The target was an XRE family transcriptional regulator from Roseburia, or possibly one domain of it.

Target sequence: MIGEALMSSMLLGERITNLMELQNTSKKQVCESLHIHPSTFSGYLSGKRQPSYDILMRMAAYFNTTCDYLLGYTPPQNSMPDLSDDAVAILQACGNLSPEGQDILKDEIKLILHHYQKQPK

The site lay toward its C-terminus, on helices and the loops flanking them. The binder was a 67-residue minibinder built on two helices.

Starting binder: SPEERRRNRAEIRRHLASYEERIERDIAGVRARPDLSPEEKERRIAAYREVLAEFQRFVKRALELLQ

Backbone model:
Amino acid sequence: MIGEALMSSMLLGERITNLMELQNTSKKQVCESLHIHPSTFSGYLSGKRQPSYDILMRMAAYFNTTCDYLLGYTPPQNSMPDLSDDAVAILQACGNLSPEGQDILKDEIKLILHHYQKQPK
Amino acid sequence: SPEERRRNRAEIRRHLASYEERIERDIAGVRARPDLSPEEKERRIAAYREVLAEFQRFVKRALELLQ
């Protein structure tokens, strides 16, 4: 529990540091642009401090990214969109097809769902 | 009945539109990732488009079977 919270805090600092490197910006430039005291910003980078929602949104805007990326938030149970809901609804609309027709469609949608699940993170 | 078939085809087209919208959102999410190289972005976007094309083919087949 404590280890997971610490890892999440370190993730934010790592992502901010990586963005600074990618965009060739210094800690000084970020602090001046966002009006953040350097010691406070260092706390964010080290994971000793958590930014407020306002600061998080301003950092996301500054680095041209999202709060979800900075926080490491992905839908943890399903990184897929609701493909199965749309596929099930379509299969239900085709419920009057012959068993062979229904099997054809079920096989096709299974292949699509497996293909989609294998996409890189 | 013919009316039932028309209603079902319209429903299928609505779900196709919903799926297309979700894929475009996923693609936009990839484009917004500053940690991904342009090559990795291109690869992921191409994969999403391939899946979209497969789903569009599935929908076309379903609509043809319901004619």
């Amino acid at each position: 529990m404590i280890g997971e919270a610490l890892m999440s805090s370190m993730l934010l600092g790592e992502r901010i540091t990586n963005l600074m490197e990618l965009q060739n910006t210094s800690k000084k430039q970020v602090c001046e642009s966002l009006h953040i005291h350097p010691s406070t910003f260092s706390g964010y980078l080290s994971g000793k401090r958590q930014p407020s929602y306002d600061i998080l949104m301003r950092m996301a805007a500054y680095f041209n990214t999202t709060c979800d990326y900075l926080l490491g938030y992905t839908p943890p149970q399903n990184s897929m969109p609701d493909l199965s809901d749309d596929a099930v609804a379509i299969l239900q609309a085709c419920g009057n097809l012959s068993p062979e027709g229904q099997d054809i469609l079920k096989d096709e949608i299974k292949l699509i769902l497996h293909h989609y699940q294998k996409q890189p993170k | 009945s013919p009316e039932e078939r028309r209603r079902n085809r319209a429903e299928i087209r609505r779900h196709l539109a919903s799926y297309e919208e979700r894929i475009e959102r996923d693609i936009a999410g990839v484009r917004a990732r500053p940690d991904l190289s342009p090559e990795e972005k291109e690869r992921r976007i191409a994969a999403y488009r391939e899946v979209l094309a497969e789903f569009q083919r599935f929908v076309k087949r379903a609509l043809e079977l319901l004619q």

All structures and binding effects here were computed, and none were measured. Each variant was made from the template, the best design so far, and replaced it only if predicted to bind better. Mutated residues are the binder's, and the residues they touch are the target's.

## Variant 1: p.Arg22Lys

Arg22, in the first helix, had no dependable contacts because the starting binder could not be placed confidently. Changing it to lysine was a predicted gain for binding, and this became the template. Lys22 only grazed Pro81 and Leu83, too little to explain the gain.

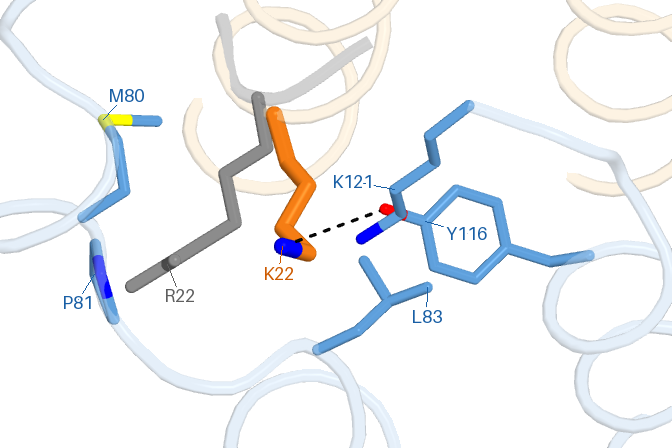
The p.Arg22Lys mutation near target Pro81 and Leu83, with the old side chain gray, the new one orange and target residues blue. Each close-up shows one of several predicted models, with close polar atoms joined by dashes; a bond that most other predictions lack is treated as absent in the text.

## Variant 2: p.Val51Asn and p.Phe58His

In the second helix, Val51 rested against His115 and Tyr116, and Phe58 against Ile90, Leu105, Ile109 and Ile112. Benchmarked against the template, the variant ranked lower for predicted binding. No reliable pose emerged. Both mutations put polar groups on greasy surfaces, so either could have been responsible.

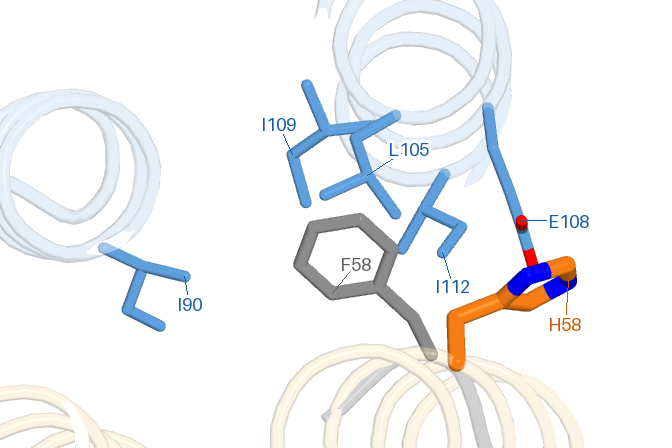
The p.Phe58His mutation among target Ile90, Leu105, Ile109 and Ile112.

## Variant 3: p.Glu50Ile and p.Leu63Ala

Also in the second helix, Glu50 brushed His115, while Leu63 had no consistent partner. Together, the mutations probably impaired binding severely, and the pose became uncertain. Those sparse contacts offered no explanation, though Leu63 may have supported the binder's own fold.

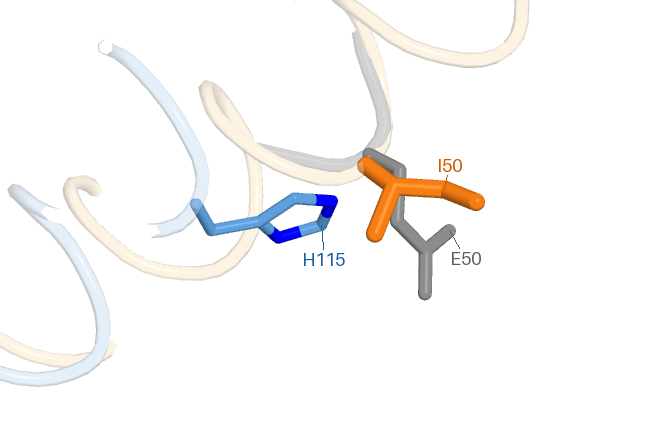
The p.Glu50Ile mutation beside target His115.

## Variant 4: p.His15Val and p.Ala17Pro

His15, in the first helix, hydrogen-bonded to Asp86 and lay against Ala89 and Ile90; Ala17 made no lasting contact. Predicted affinity after these mutations was greatly reduced, with no trustworthy pose. Valine cannot form that bond and proline disrupts helices, so both were suspects.

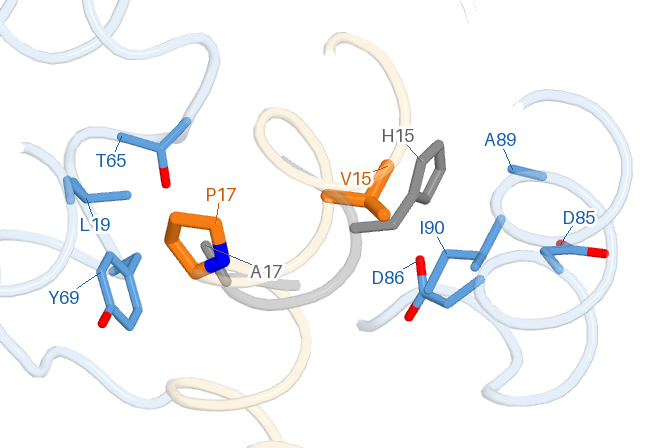
The p.His15Val and p.Ala17Pro mutations, with target Asp86, Ala89 and Ile90.

## Variant 5: p.Tyr48Phe and p.Leu65Tyr

In the second helix, Tyr48 touched Tyr116 and Gln119 and hydrogen-bonded to the Pro120 backbone, while Leu65 met Leu97 and Leu105. The modelled interaction was essentially unaffected, and the template stayed. Both new rings kept the old packing partners, and the lost hydrogen bond seemed dispensable.

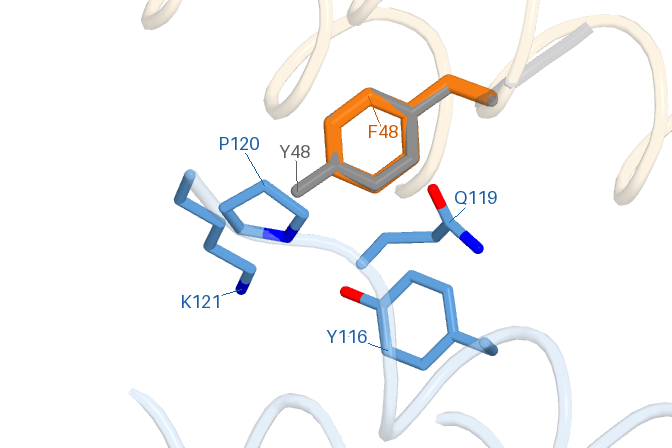
The p.Tyr48Phe mutation near target Tyr116, Gln119 and Pro120.

## Variant 6: p.Arg44Leu and p.Leu66Lys

At opposite ends of the second helix, Arg44 leaned on Pro120 and hydrogen-bonded to the Lys121 backbone, and Leu66 covered Cys94 and Leu97. The computed result was a large loss of binding, without a credible pose. Removing that bond, putting charge on a nonpolar patch, or both could have caused it.

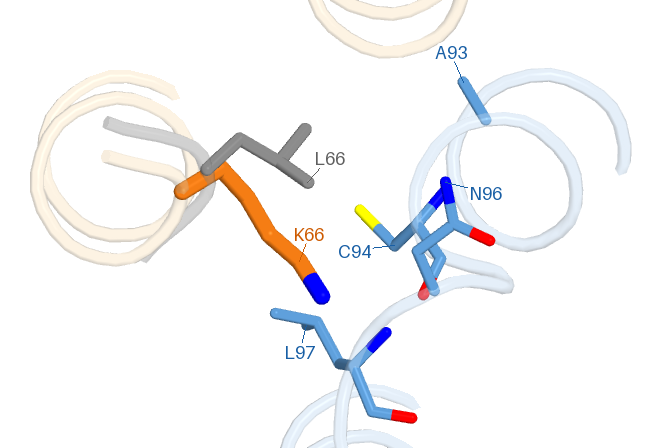
The p.Leu66Lys mutation beside target Cys94 and Leu97.

## Variant 7: p.Val51Gln

Val51, seated against His115 and Tyr116, was now changed alone. Glutamine was a predicted loss for binding and left the pose unresolved. Taken with the earlier asparagine, this suggested that these target rings preferred a compact, nonpolar neighbor.

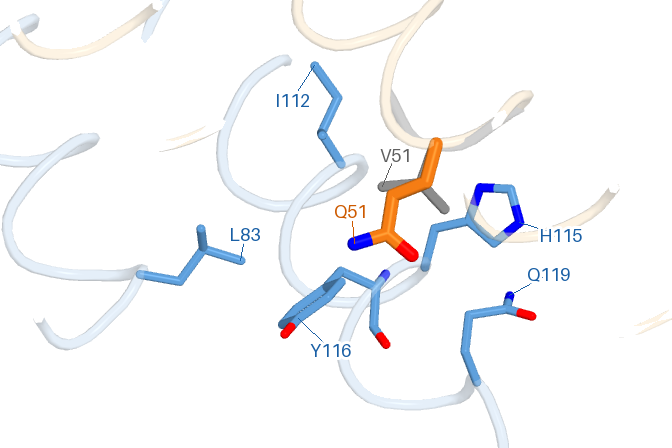
The p.Val51Gln mutation near target His115 and Tyr116.

## Variant 8: p.Arg61Pro

Arg61, in the second helix, formed a salt bridge with Glu108. The proline variant ranked far below the template for predicted binding and could not be placed reliably. Proline lacks both the charge and the backbone NH a helix needs, so the damage may have reached beyond the bridge.

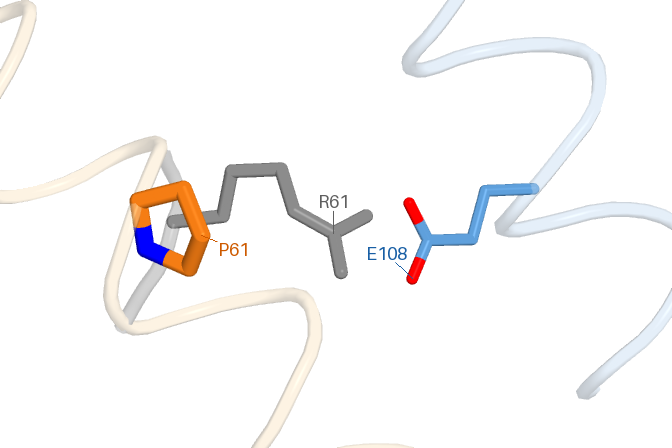
The p.Arg61Pro mutation opposite target Glu108.

## Variant 9: p.Glu54Gln and p.Phe58Met

Glu54 touched Ile112 and hydrogen-bonded to His115, a turn away from Phe58 and its hydrophobic patch. This pair probably impaired binding, and no dependable pose remained. Flexible methionine may have filled the patch less well than a ring, or neutral glutamine may have suited His115 less.

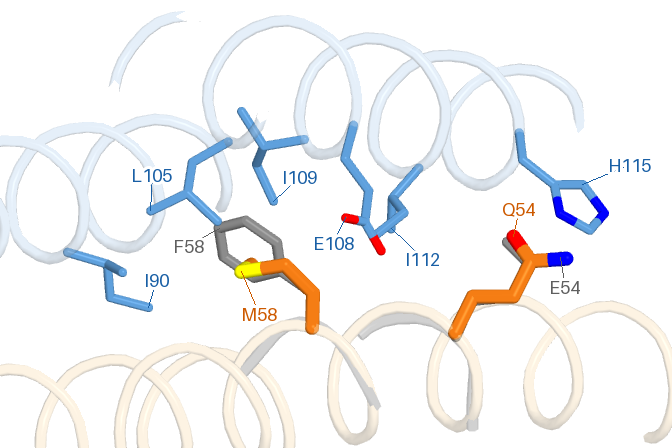
The p.Glu54Gln and p.Phe58Met mutations, with target Leu105, Ile109, Ile112 and His115.

## Variant 10: p.His15Leu

His15, the partner of Asp86, Ala89 and Ile90, was now replaced alone. Expected affinity with leucine was reduced, and the pose was uncertain. Leucine could offer packing but no hydrogen bond to Asp86, which likely mattered.

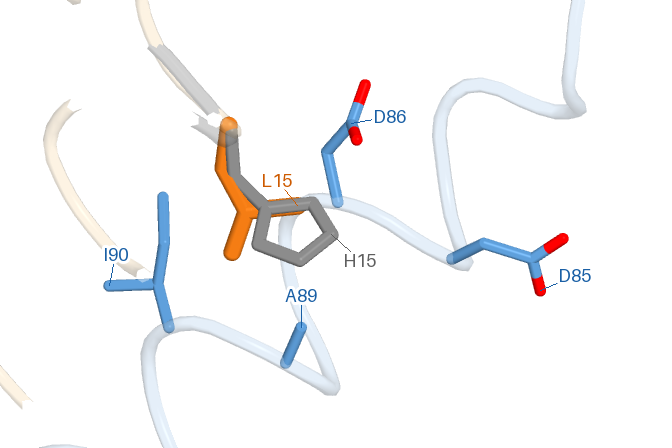
The p.His15Leu mutation near target Asp86, Ala89 and Ile90.

## Variant 11: p.Tyr48Lys

Lysine replaced Tyr48, which touched Tyr116, Gln119 and the Pro120 backbone. The modelled interaction benefited, making this the template. Yet Lys48 found no stable partner. Binder Arg61 gained contact with Leu105, while binder Ser18 and Asp26 lost hydrogen bonds to Asp86 and Tyr116, respectively. The contacts did not explain the improvement.

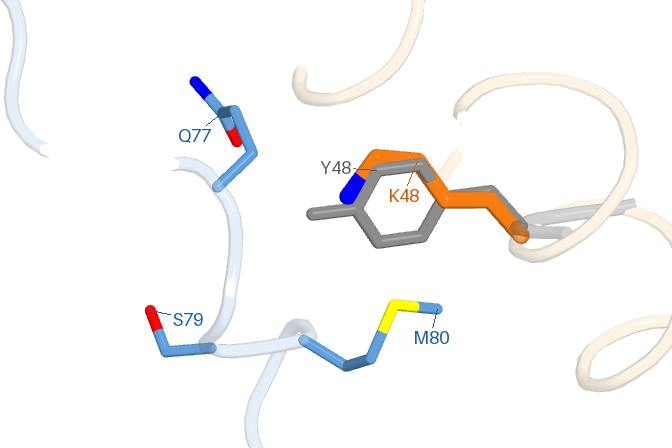
The p.Tyr48Lys mutation, with target Gln77, Ser79 and Met80.

## Variant 12: p.Ala62Val

Ala62, in the second helix, sat against Leu105. With valine, predicted binding showed a loss relative to the template. Val62 also reached Cys94, but binder Phe58 lost Ile90 and binder Glu4 lost its hydrogen bond to Asn96. The branched side chain may have crowded a snug spot.

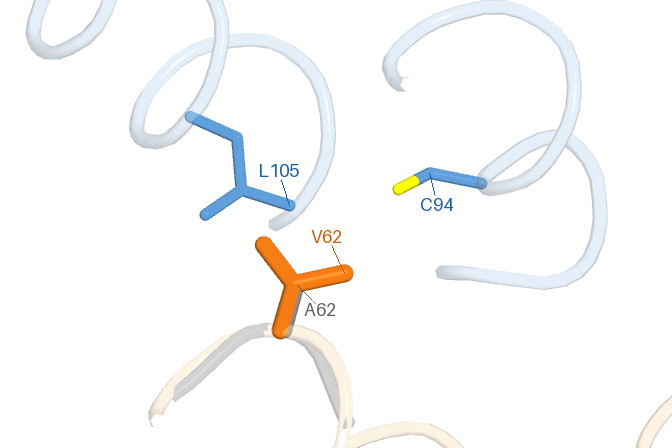
The p.Ala62Val mutation beside target Cys94 and Leu105.

## Variant 13: p.Tyr19Leu and p.Leu66Met

Tyr19, in the first helix, touched Leu83, and Leu66 covered Cys94 and Leu97. The pair was a large predicted gain for binding and became the template. Met66 kept both partners, while Leu19 met Leu83 and Asp86. Binder Lys22 and Ile23 settled onto Leu83, and binder Ser18 regained its bond to Asp86. The smaller leucine perhaps let the helix sit closer, though neither mutation was tested alone.

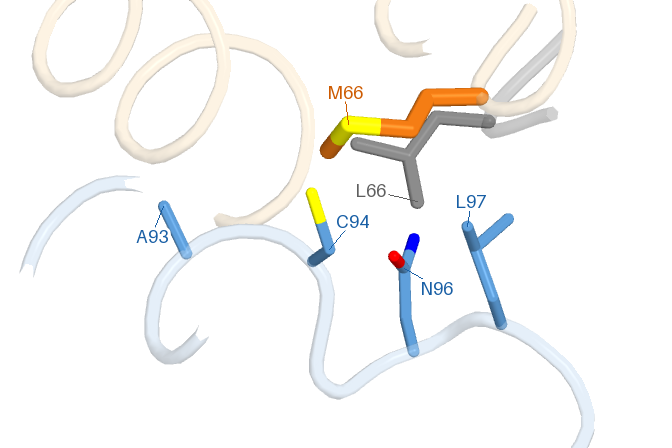
The p.Leu66Met mutation beside target Cys94 and Leu97.

## Variant 14: p.Ile23Thr

Ile23, in the first helix, lay against Leu83 and Tyr116. The threonine variant ranked lower than the template for computed binding. Thr23 merely skimmed Leu83, and binder Asp26 lost Pro81 and its bond to Tyr116. Threonine was probably too small and polar to span these residues.

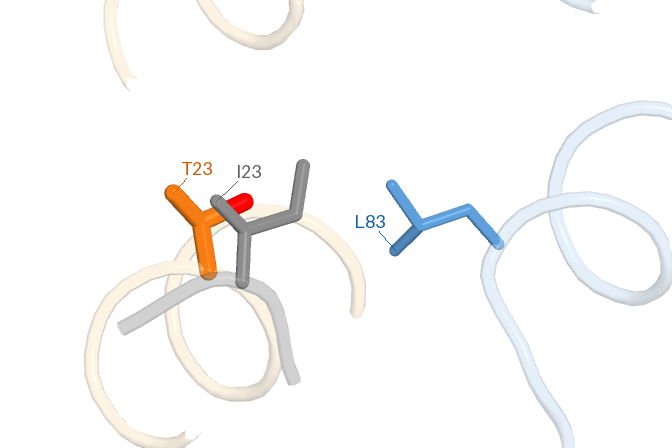
The p.Ile23Thr mutation near target Leu83.

## Variant 15: p.His15Tyr

His15 still hydrogen-bonded to Asp86 and touched Ala89 and Ile90. Tyrosine probably weakened binding. It kept Ala89 and Ile90 but lost Asp86, and binder Asn8 and Glu11 lost Ala93. As with valine and leucine, the missing bond to Asp86 was a plausible cause.

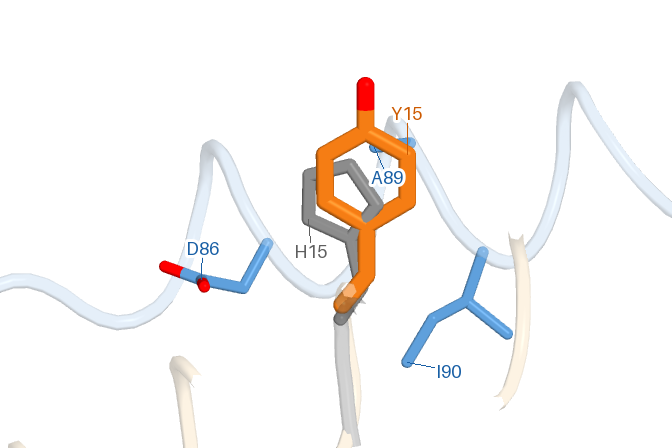
The p.His15Tyr mutation near target Asp86, Ala89 and Ile90.

## Variant 16: p.Lys48Tyr

Lys48, which by now hydrogen-bonded to Gln119, was returned to tyrosine. Predicted affinity fell. The ring again met Tyr116 and Gln119, but binder Lys22 and Asp26 lost Pro81, and binder Ile23 lost Tyr116. A ring here may have hindered the first helix from seating.

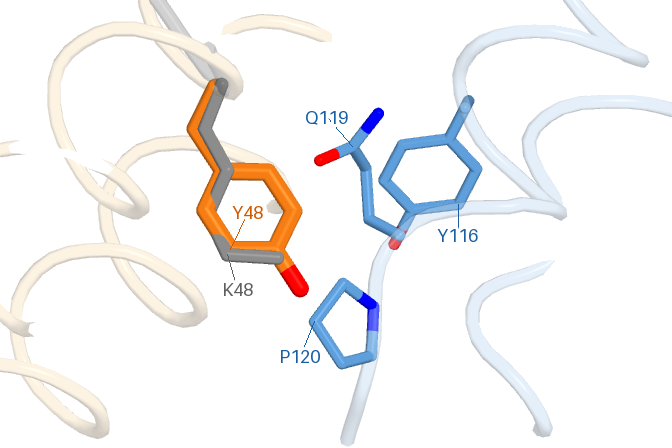
The p.Lys48Tyr mutation near target Tyr116, Gln119 and Pro120.

## Variant 17: p.Leu19Tyr and p.Arg44Phe

Leu19 touched Leu83 and Asp86, and Arg44 rested on Pro120. The modelled interaction suffered badly, and the pose shifted. Tyr19 met Leu83 and hydrogen-bonded to the Pro81 backbone, while Phe44 lay on Gln77. Binder Lys22 and Ile23 left Leu83, and binder Ser18 lost Asp86. Either ring could have displaced the binder.

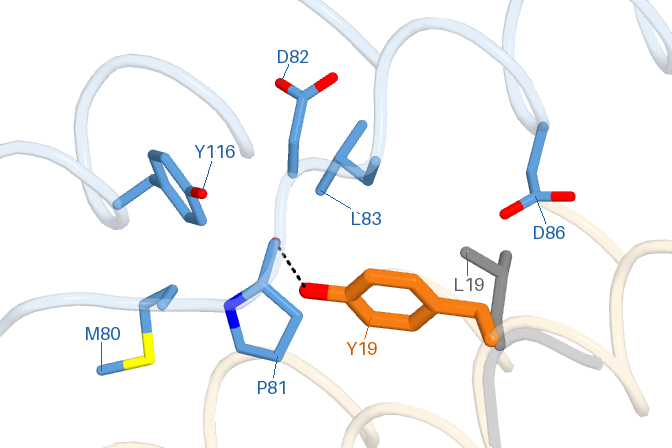
The p.Leu19Tyr mutation near target Pro81, Leu83 and Asp86.

## What the predictions favored

The best design was variant 13, carrying p.Tyr19Leu, p.Arg22Lys, p.Tyr48Lys and p.Leu66Met. It had a confidently modelled interface and far better predicted binding than the start.

Final binder: SPEERRRNRAEIRRHLASLEEKIERDIAGVRARPDLSPEEKERRIAAKREVLAEFQRFVKRALELMQ

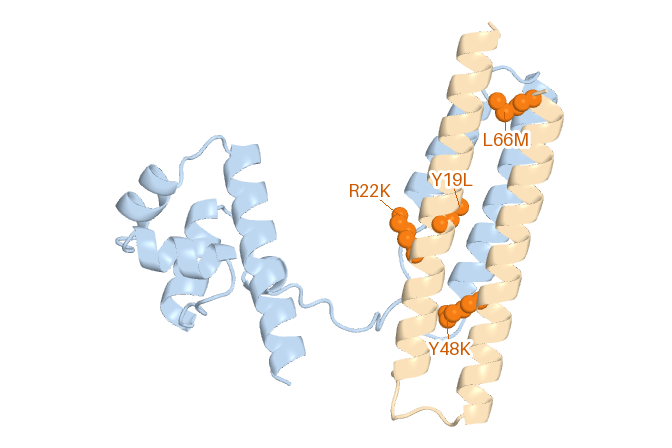
The final complex, with the target pale blue, the binder pale orange and side chains differing from the start as orange spheres.

The predictions favored nonpolar binder side chains along the target's hydrophobic surface. Leu19 and Ile23 covered Leu83, compact Val51 met His115 and Tyr116, and Met66 covered Cys94 and Leu97. Binder Phe55 and Phe58 shared Ile109 and Ile112, although the former was never mutated and the latter only in pairs.

Polar binder residues lined that core: His15, Ser18 and Lys22 engaged Asp86, Asp26 bonded to Tyr116, and Glu54 to His115. Histidine was preferred at binder position 15, lysine over tyrosine at 48, and small alanine at 62.

The predictions argued against helical prolines, polar replacements at binder positions 23 and 51 and, less certainly, a ring at 19, a charge at 66 or giving up Arg44. They also cautioned against bulk that added a local contact while unseating its neighbors.